The surface covered by the binder in this case lies on a winged helix-turn-helix transcriptional regulator from Actinomycetes. Much of it belongs to one helix, which displays a proline and a leucine near its start and polar and basic side chains farther along. Beside it, strands contribute a valine, a tyrosine and an arginine.

The target sequence is: MRVWQCEHVHPAAPSTYDDAAELLKALAHPLRLLLIHELADGPRCVHELVTTSGAAQPLVSQHLKVLRGARVVTSRRRAREVVYALADEHVIHIAADAVRHSQEEHP

The starting design is a helical minibinder of 69 residues: PSAAERERRVKIAVKAILDEGEKTGNEEEAANRAWKEYKRNILGLDDGDEDSSDAEALEDFHEFIIDLD

Computed backbone of the complex, before any changes:
């Protein structure tokens, strides 16, 4: 029987990790990681995210919905556009560290 | 059926399409199908109606997508 340990968090109950797992699920997609990186420098409208990601807008829209539902991003209407921003700058570090780590493990 | 009821039915259909794509890993195909469903049943357009006006329609579609349950 093995117990997962974390130096910074004292686990109280299994439900404590449920929220963290849901966050990680929301980040667990290449396009979602890309969108987070594109938002790291400030708010972007949907057209900008489509252009920089190179993905079709319906797919970008679907993944922005996922990120908003997980509260990774927020949105607001500005004139005729919807503008997205990161809700929490800590997500930038989590996503960047995951990408950087995956690249460091390659020969 | 009223316009509101048709919109509700289309939202249900689009949500189902996108959910299935996520489950099966066919997300690009599902996103394209969802867009075609919206164009046909909300905008009254067929598959041959693509031009610069699609950019405005896609903004409306974006808002439609984020307003799914």
């Amino acid at each position: 029987m093995r117990v997962w340990q974390c130096e910074h968090v004292h686990p109280a109950a299994p439900s404590t990790y449920d929220d963290a797992a849901e966050l990680l699920k929301a980040l667990a997609h290449p396009l979602r990681l890309l969108l987070i990186h594109e938002l790291a420098d400030g708010p972007r409208c949907v057209h900008e995210l489509v252009t920089t990601s190179g993905a079709a807008q319906p797919l970008v829209s679907q993944h922005l919905k996922v990120l908003r539902g997980a509260r990774v991003v927020t949105s607001r209407r500005r004139a005729r556009e919807v503008v997205y921003a990161l809700a929490d700058e800590h997500v930038i570090h989590i996503a960047a560290d995951a990408v950087r780590h995956s690249q460091e493990e390659h020969p | 059926p009223s316009a509101a009821e048709r919109e509700r039915r289309v939202k249900i259909a689009v949500k189902a399409i996108l959910d299935e794509g996520e489950k099966t890993g066919n997300e690009e195909e599902a996103a394209n199908r969802a867009w075609k469903e919206y164009k046909r049943n909300i905008l009254g357009l067929d598959d041959g109606d693509e031009d610069s006006s699609d950019a405005e329609a896609l903004e409306d579609f974006h808002e439609f997508i984020i307003d799914l349950d």

The binder's first helix touches target Gln62, and its second lies against target Pro58 and Leu59. Its third runs along the target helix from Gln57 to Arg68 and reaches across to Arg77, Val82 and Tyr84 on the strands. All structures and binding outcomes here are computer predictions, not measurements.

The first mutant, I65T, alters a third-helix isoleucine that rests against target Ser61 and Lys65. It is predicted to be deleterious relative to the starting design, and no reliable bound structure emerges. Threonine keeps the branched shape but is smaller and more polar, so it probably covers the hydrocarbon stem of the lysine less well.

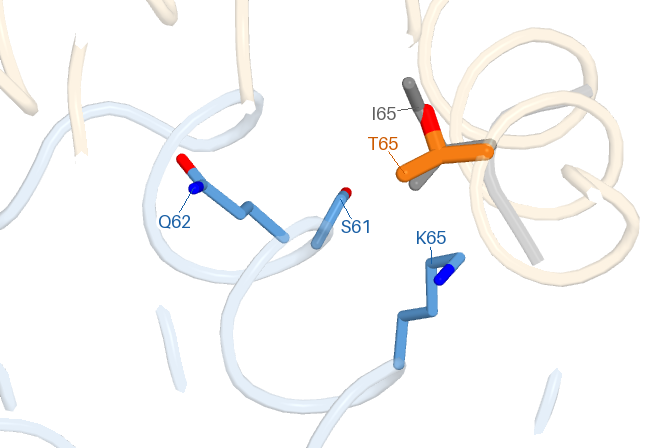
Binder substitution I65T is shown with the old side chain in gray, the new one in orange, and target Ser61, Gln62 and Lys65 in blue. Only one of the repeated predictions is pictured each time, with dashes for its possible hydrogen bonds; a bond that most other predictions lack is treated as absent in the text.

H62Y replaces a binder histidine that nestles among target Val46, Ser61, Leu64, Val82 and Tyr84, hydrogen bonding to the serine and the tyrosine. The predicted effect is strongly deleterious. The binder can no longer be placed with confidence, and a likely reason is that the longer phenol ring cannot reproduce the fit and hydrogen-bond geometry of imidazole.

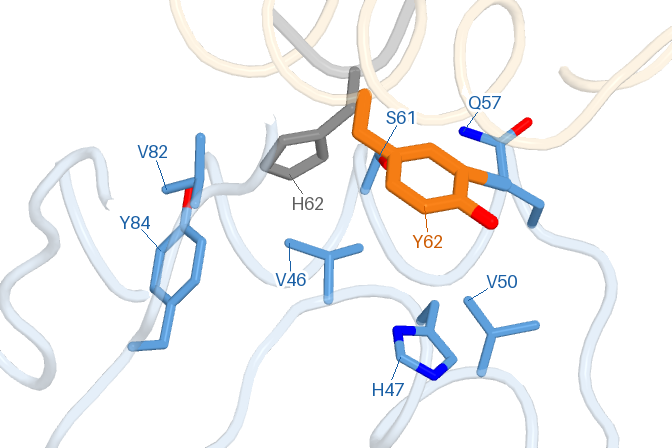
H62Y is shown among target residues including Val46, Ser61, Val82 and Tyr84.

The next mutant combines E28W, at a second-helix glutamate that grazes target Leu59, with I65S, at the isoleucine lying on target Ser61 and Lys65. Together they are predicted to be deleterious, and the bound arrangement is uncertain. Serine may share threonine's lack of nonpolar surface, but its effect cannot be separated from that of the tryptophan.

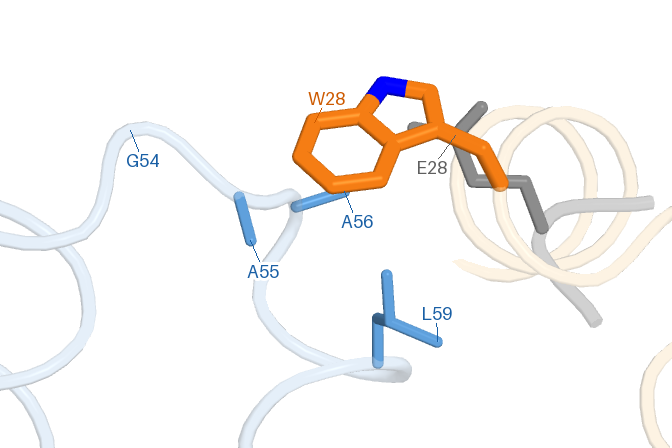
E28W is shown beside target Gly54, Ala55, Ala56 and Leu59.

Binder Glu59, changed in E59M, makes only glancing contact with target Val46, His47, Gln57, Arg80 and Val82. This substitution is predicted to be beneficial and is carried forward. Methionine settles against both valines, and the backbone of binder Leu68 gains a hydrogen bond to target Lys65. A flexible, nonpolar chain plausibly suits the valine patch better than a carboxylate, which is costly to remove from water.

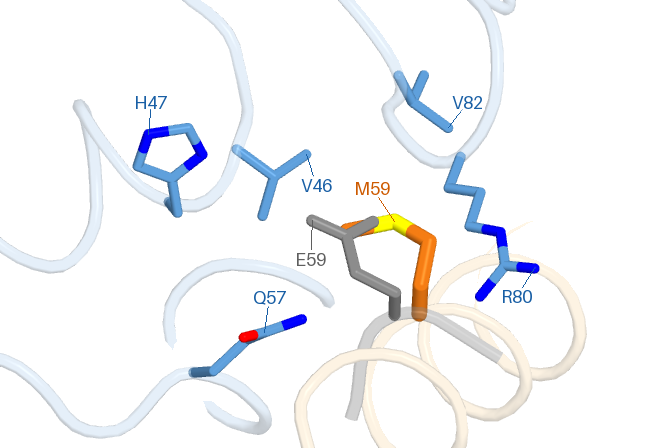
E59M is shown with target Val46, His47, Gln57, Arg80 and Val82.

On that background, F61Y adds a hydroxyl to a binder ring that lies against target Pro58. The change is predicted to be beneficial, and the best design so far now carries both Met59 and Tyr61. Tyrosine keeps the proline contact without acquiring a new partner. Aromatic rings often pair well with proline, but the contacts do not explain the preference for tyrosine.

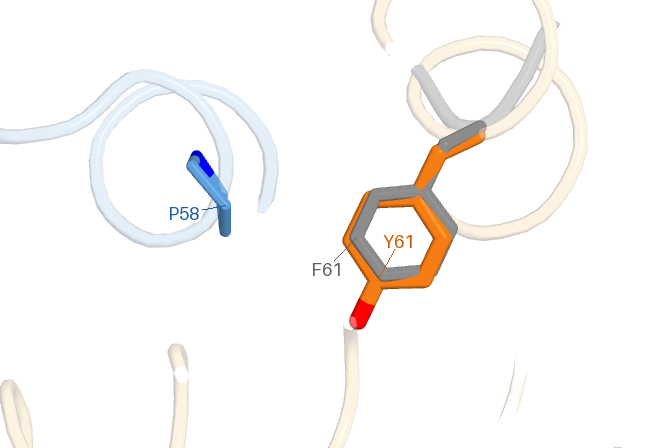
F61Y is shown next to target Pro58.

A31Q lengthens a second-helix alanine that sits against target Pro58 and Leu59. Compared with the best design so far, it is predicted to be strongly deleterious, and it yields no dependable complex. The methyl group probably fills the available space, so that glutamine would hold the helices apart.

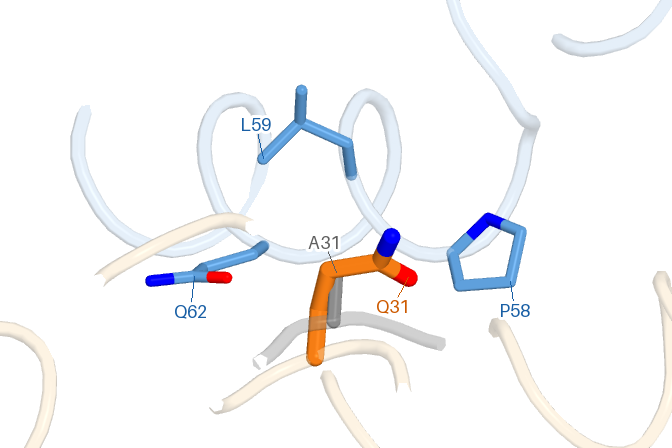
A31Q is shown with target Pro58, Leu59 and Gln62.

A double mutant pairs A31K, at the same contact with target Pro58 and Leu59, with H62R, at the histidine bonded to target Ser61 and Tyr84. The prediction is again strongly deleterious, with no trustworthy placement of the binder. Both substitutions put long, positively charged chains at closely fitted sites, and either could be responsible.

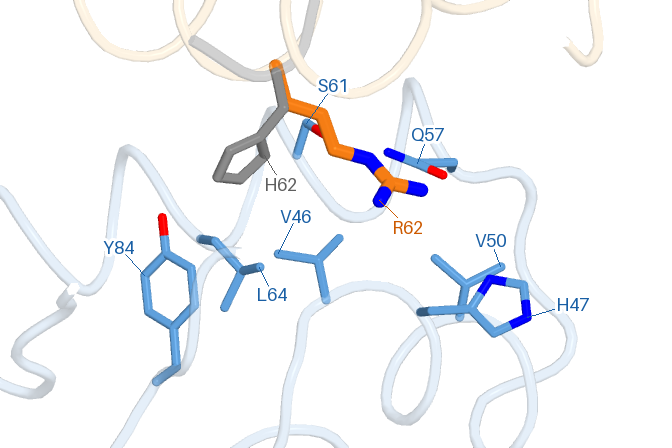
H62R, overlaid on the earlier design's pose, is shown with target residues including Val46, Ser61, Leu64 and Tyr84.

E63A removes the binder carboxylate that forms a salt bridge with target Arg77. It is predicted to be neutral and is not retained. Alanine makes no lasting contact with the target, which suggests that the bridge contributes little on balance. Surface ion pairs often recover little more than the cost of displacing their water.

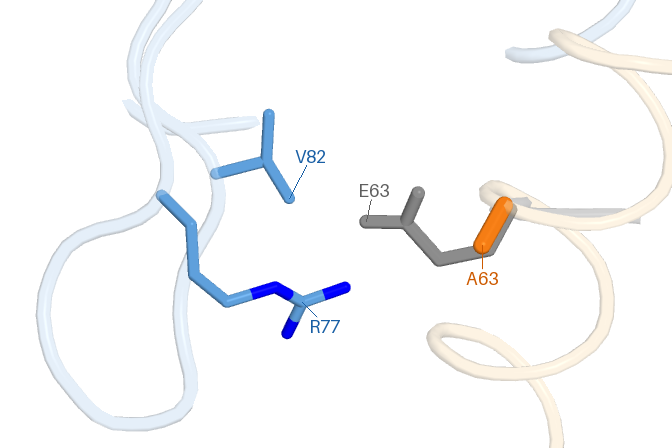
E63A is shown with target Arg77 and Val82.

With I65E, an acid replaces the binder isoleucine that meets target Ser61 and Lys65. A strongly deleterious effect is predicted, and the complex cannot be modelled reliably. Although glutamate could in principle pair with the lysine, this result and those with threonine and serine point to a need for nonpolar packing here.

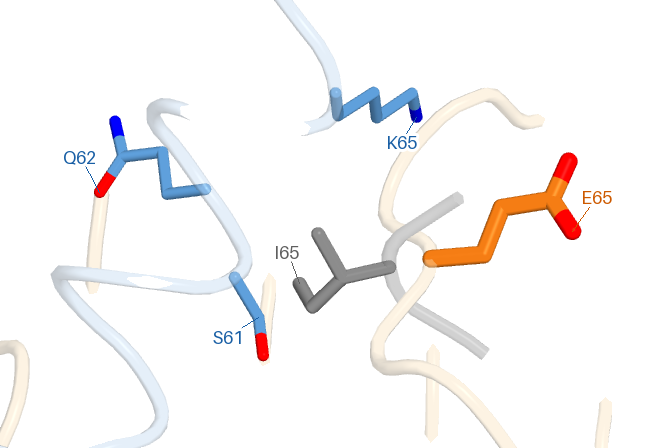
I65E is shown with target Ser61, Gln62 and Lys65.

Binder Asn32 just brushes target Ala56 and Pro58, and N32T exchanges it for another small polar residue. The exchange is predicted to be neutral, so asparagine stays. Threonine has no persistent target partner, as befits a position at the margin of the interface.

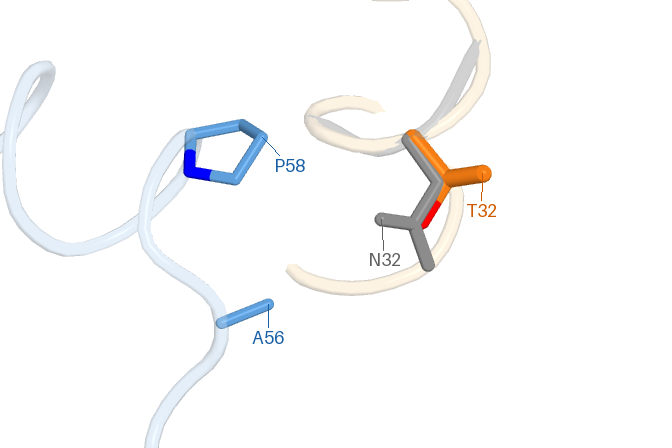
N32T is shown near target Ala56 and Pro58.

E27K reverses the charge of a binder glutamate that leans on target His29 and hydrogen bonds to it. The mutant is predicted to be deleterious. Lysine touches target His29 and His63, but the hydrogen bond is gone, as is one from the backbone of binder Leu58 to target Gln57. New contacts elsewhere, including a salt bridge from binder Glu22 to target Arg32, do not compensate. The histidine probably favors an acceptor opposite it, a role that lysine's side chain cannot fill.

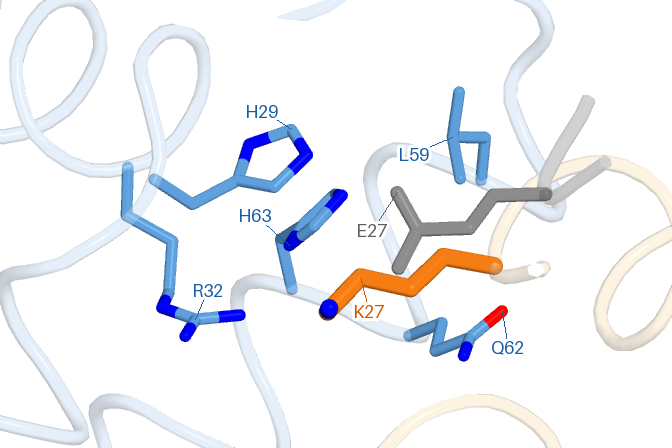
E27K is shown with target His29, Arg32, Leu59, Gln62 and His63.

L18Q and A31E together alter the first-helix leucine touching target Gln62 and the alanine facing target Pro58 and Leu59. The pair is predicted to be strongly deleterious. Both new side chains keep the old partners, while binder Leu58 loses its backbone hydrogen bond to target Gln57. Pressing a carboxylate against nonpolar residues is a plausible cause, in keeping with the other enlargements of binder Ala31, although L18Q may contribute.

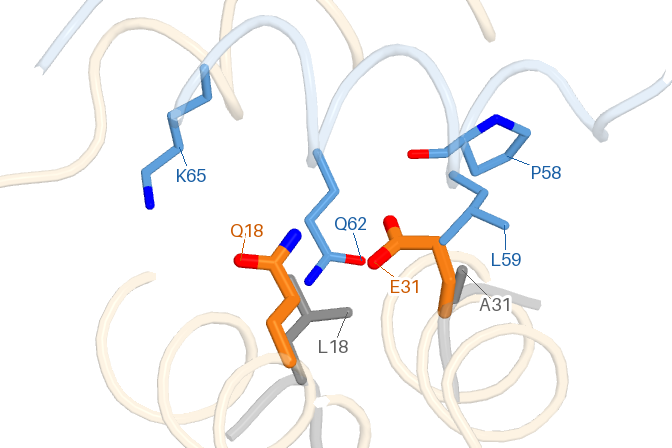
A31E and L18Q are shown with target Pro58, Leu59, Gln62 and Lys65.

Another mutant joins H62D, at the histidine bonded to target Ser61 and Tyr84, with I66A, at an isoleucine lying along target Lys65 and Arg68. Its predicted effect is strongly deleterious. Aspartate touches target Val46 and hydrogen bonds to Gln57 and Ser61, but does not reach Leu64 or Tyr84. Alanine meets target Val82 and bonds through its backbone to Arg68. Elsewhere, the binder's first helix gains contacts while its Glu27 parts from target His29. The binder appears to shift, and the new interactions presumably do not repay the lost packing, though neither substitution can be singled out.

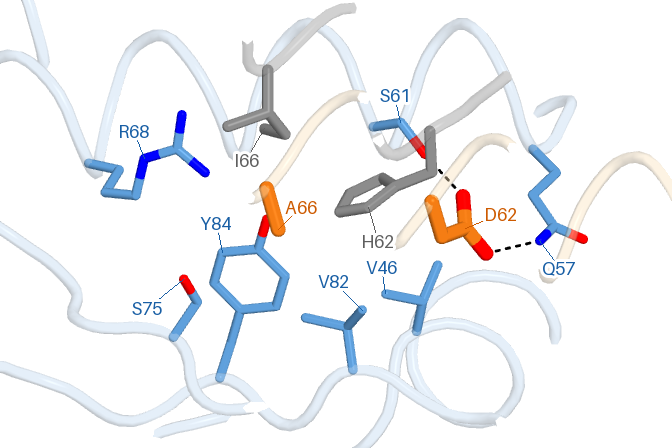
H62D and I66A are shown with target residues including Val46, Gln57, Ser61, Arg68, Val82 and Tyr84.

W35A trims a binder tryptophan that rests on target Pro58, and the accompanying E63D shortens the acid paired with target Arg77. This combination is predicted to be beneficial, and both substitutions enter the best design so far. Alanine still touches the proline, and aspartate preserves the salt bridge. Binder Glu28 now lies against target Ala56 and Leu59 and hydrogen bonds to the Ala56 backbone, although the bond from binder Leu58 to target Gln57 is lost. Removing the bulky indole may let the second helix seat more closely, but the gain can be assigned only to the pair.

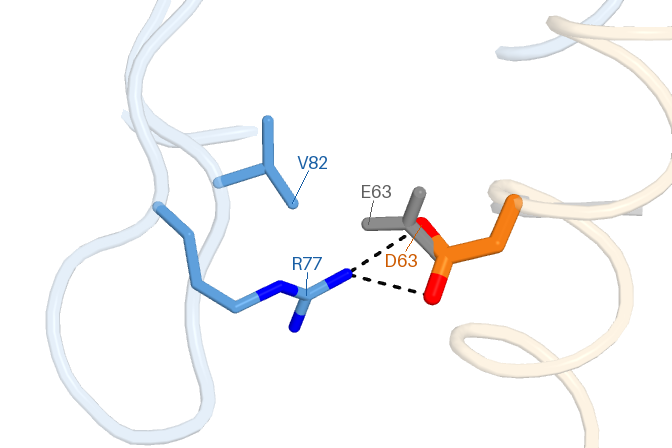
E63D is shown with target Arg77 and Val82.

M59F puts an aromatic ring in place of the binder methionine that covers target Val46 and Val82. It is predicted to be deleterious. Phenylalanine leaves the valines and only skims target Gln57, Arg80 and Glu81. Hydrophobicity alone thus seems insufficient, with methionine able to bend into a patch that the rigid ring misses.

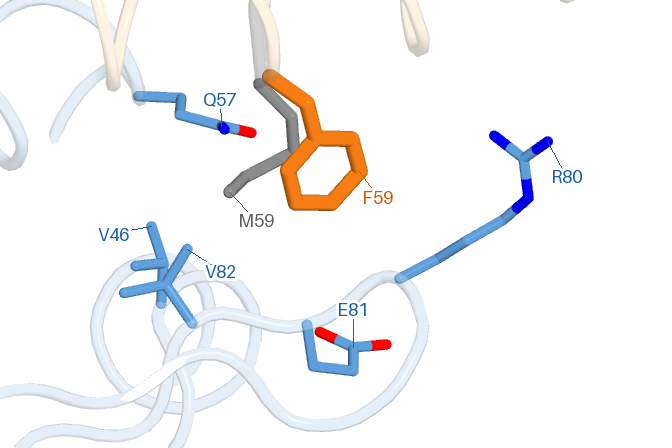
M59F is shown with target Val46, Gln57, Arg80, Glu81 and Val82.

E27Y and E28W replace adjacent binder glutamates, which hydrogen bond to target His29 and to the backbone of target Ala56, respectively. The double mutant is predicted to be strongly deleterious, and no credible binding mode is found. Lost hydrogen bonds and crowding by the large rings are both possible causes, and the share of each substitution is unknown.

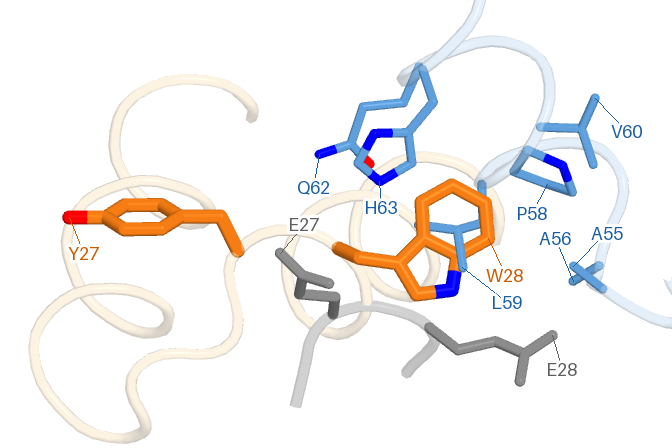
E27Y and E28W, overlaid on the earlier design's pose, are shown with target residues including Ala56, Pro58, Leu59 and His63.

The best design overall carries W35A, E59M, F61Y and E63D. Its interface is modelled with confidence, and its predicted binding is far better than that of the starting design.

Its sequence is: PSAAERERRVKIAVKAILDEGEKTGNEEEAANRAAKEYKRNILGLDDGDEDSSDAEALMDYHDFIIDLD

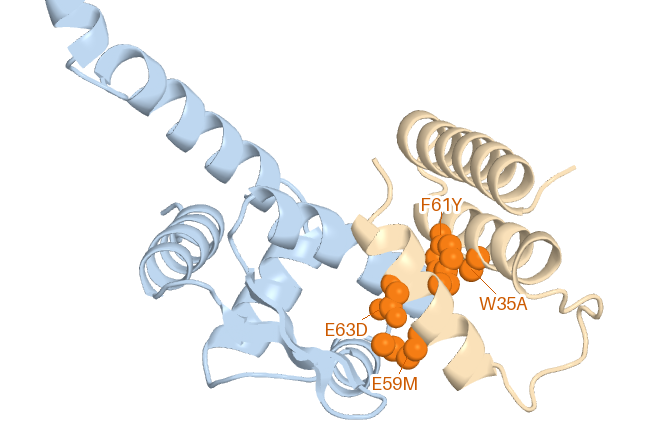
The final complex is shown with the target in pale blue, the binder in pale orange, and the side chains that differ from the start as orange spheres.

Against this target, the predictions favor a third binder helix with histidine at position 62, bonded to target Ser61 and Tyr84. Around it they favor a flexible nonpolar chain at 59 for target Val46 and Val82, tyrosine at 61 for target Pro58, and a hydrophobic residue such as isoleucine at 65 beside target Ser61. An acid at binder position 63 can pair with target Arg77 but appears dispensable.

On the binder's second helix, the predictions favor alanine at 31 against target Pro58 and Leu59, with glutamates at 27 and 28 to accept hydrogen bonds from target His29 and the Ala56 backbone. Alanine suffices at binder position 35, at least alongside Asp63. The binder changes they discourage are longer side chains at 31, replacement of His62, polar or charged residues at 65, a rigid ring at 59, lysine at 27, and paired large aromatics at 27 and 28.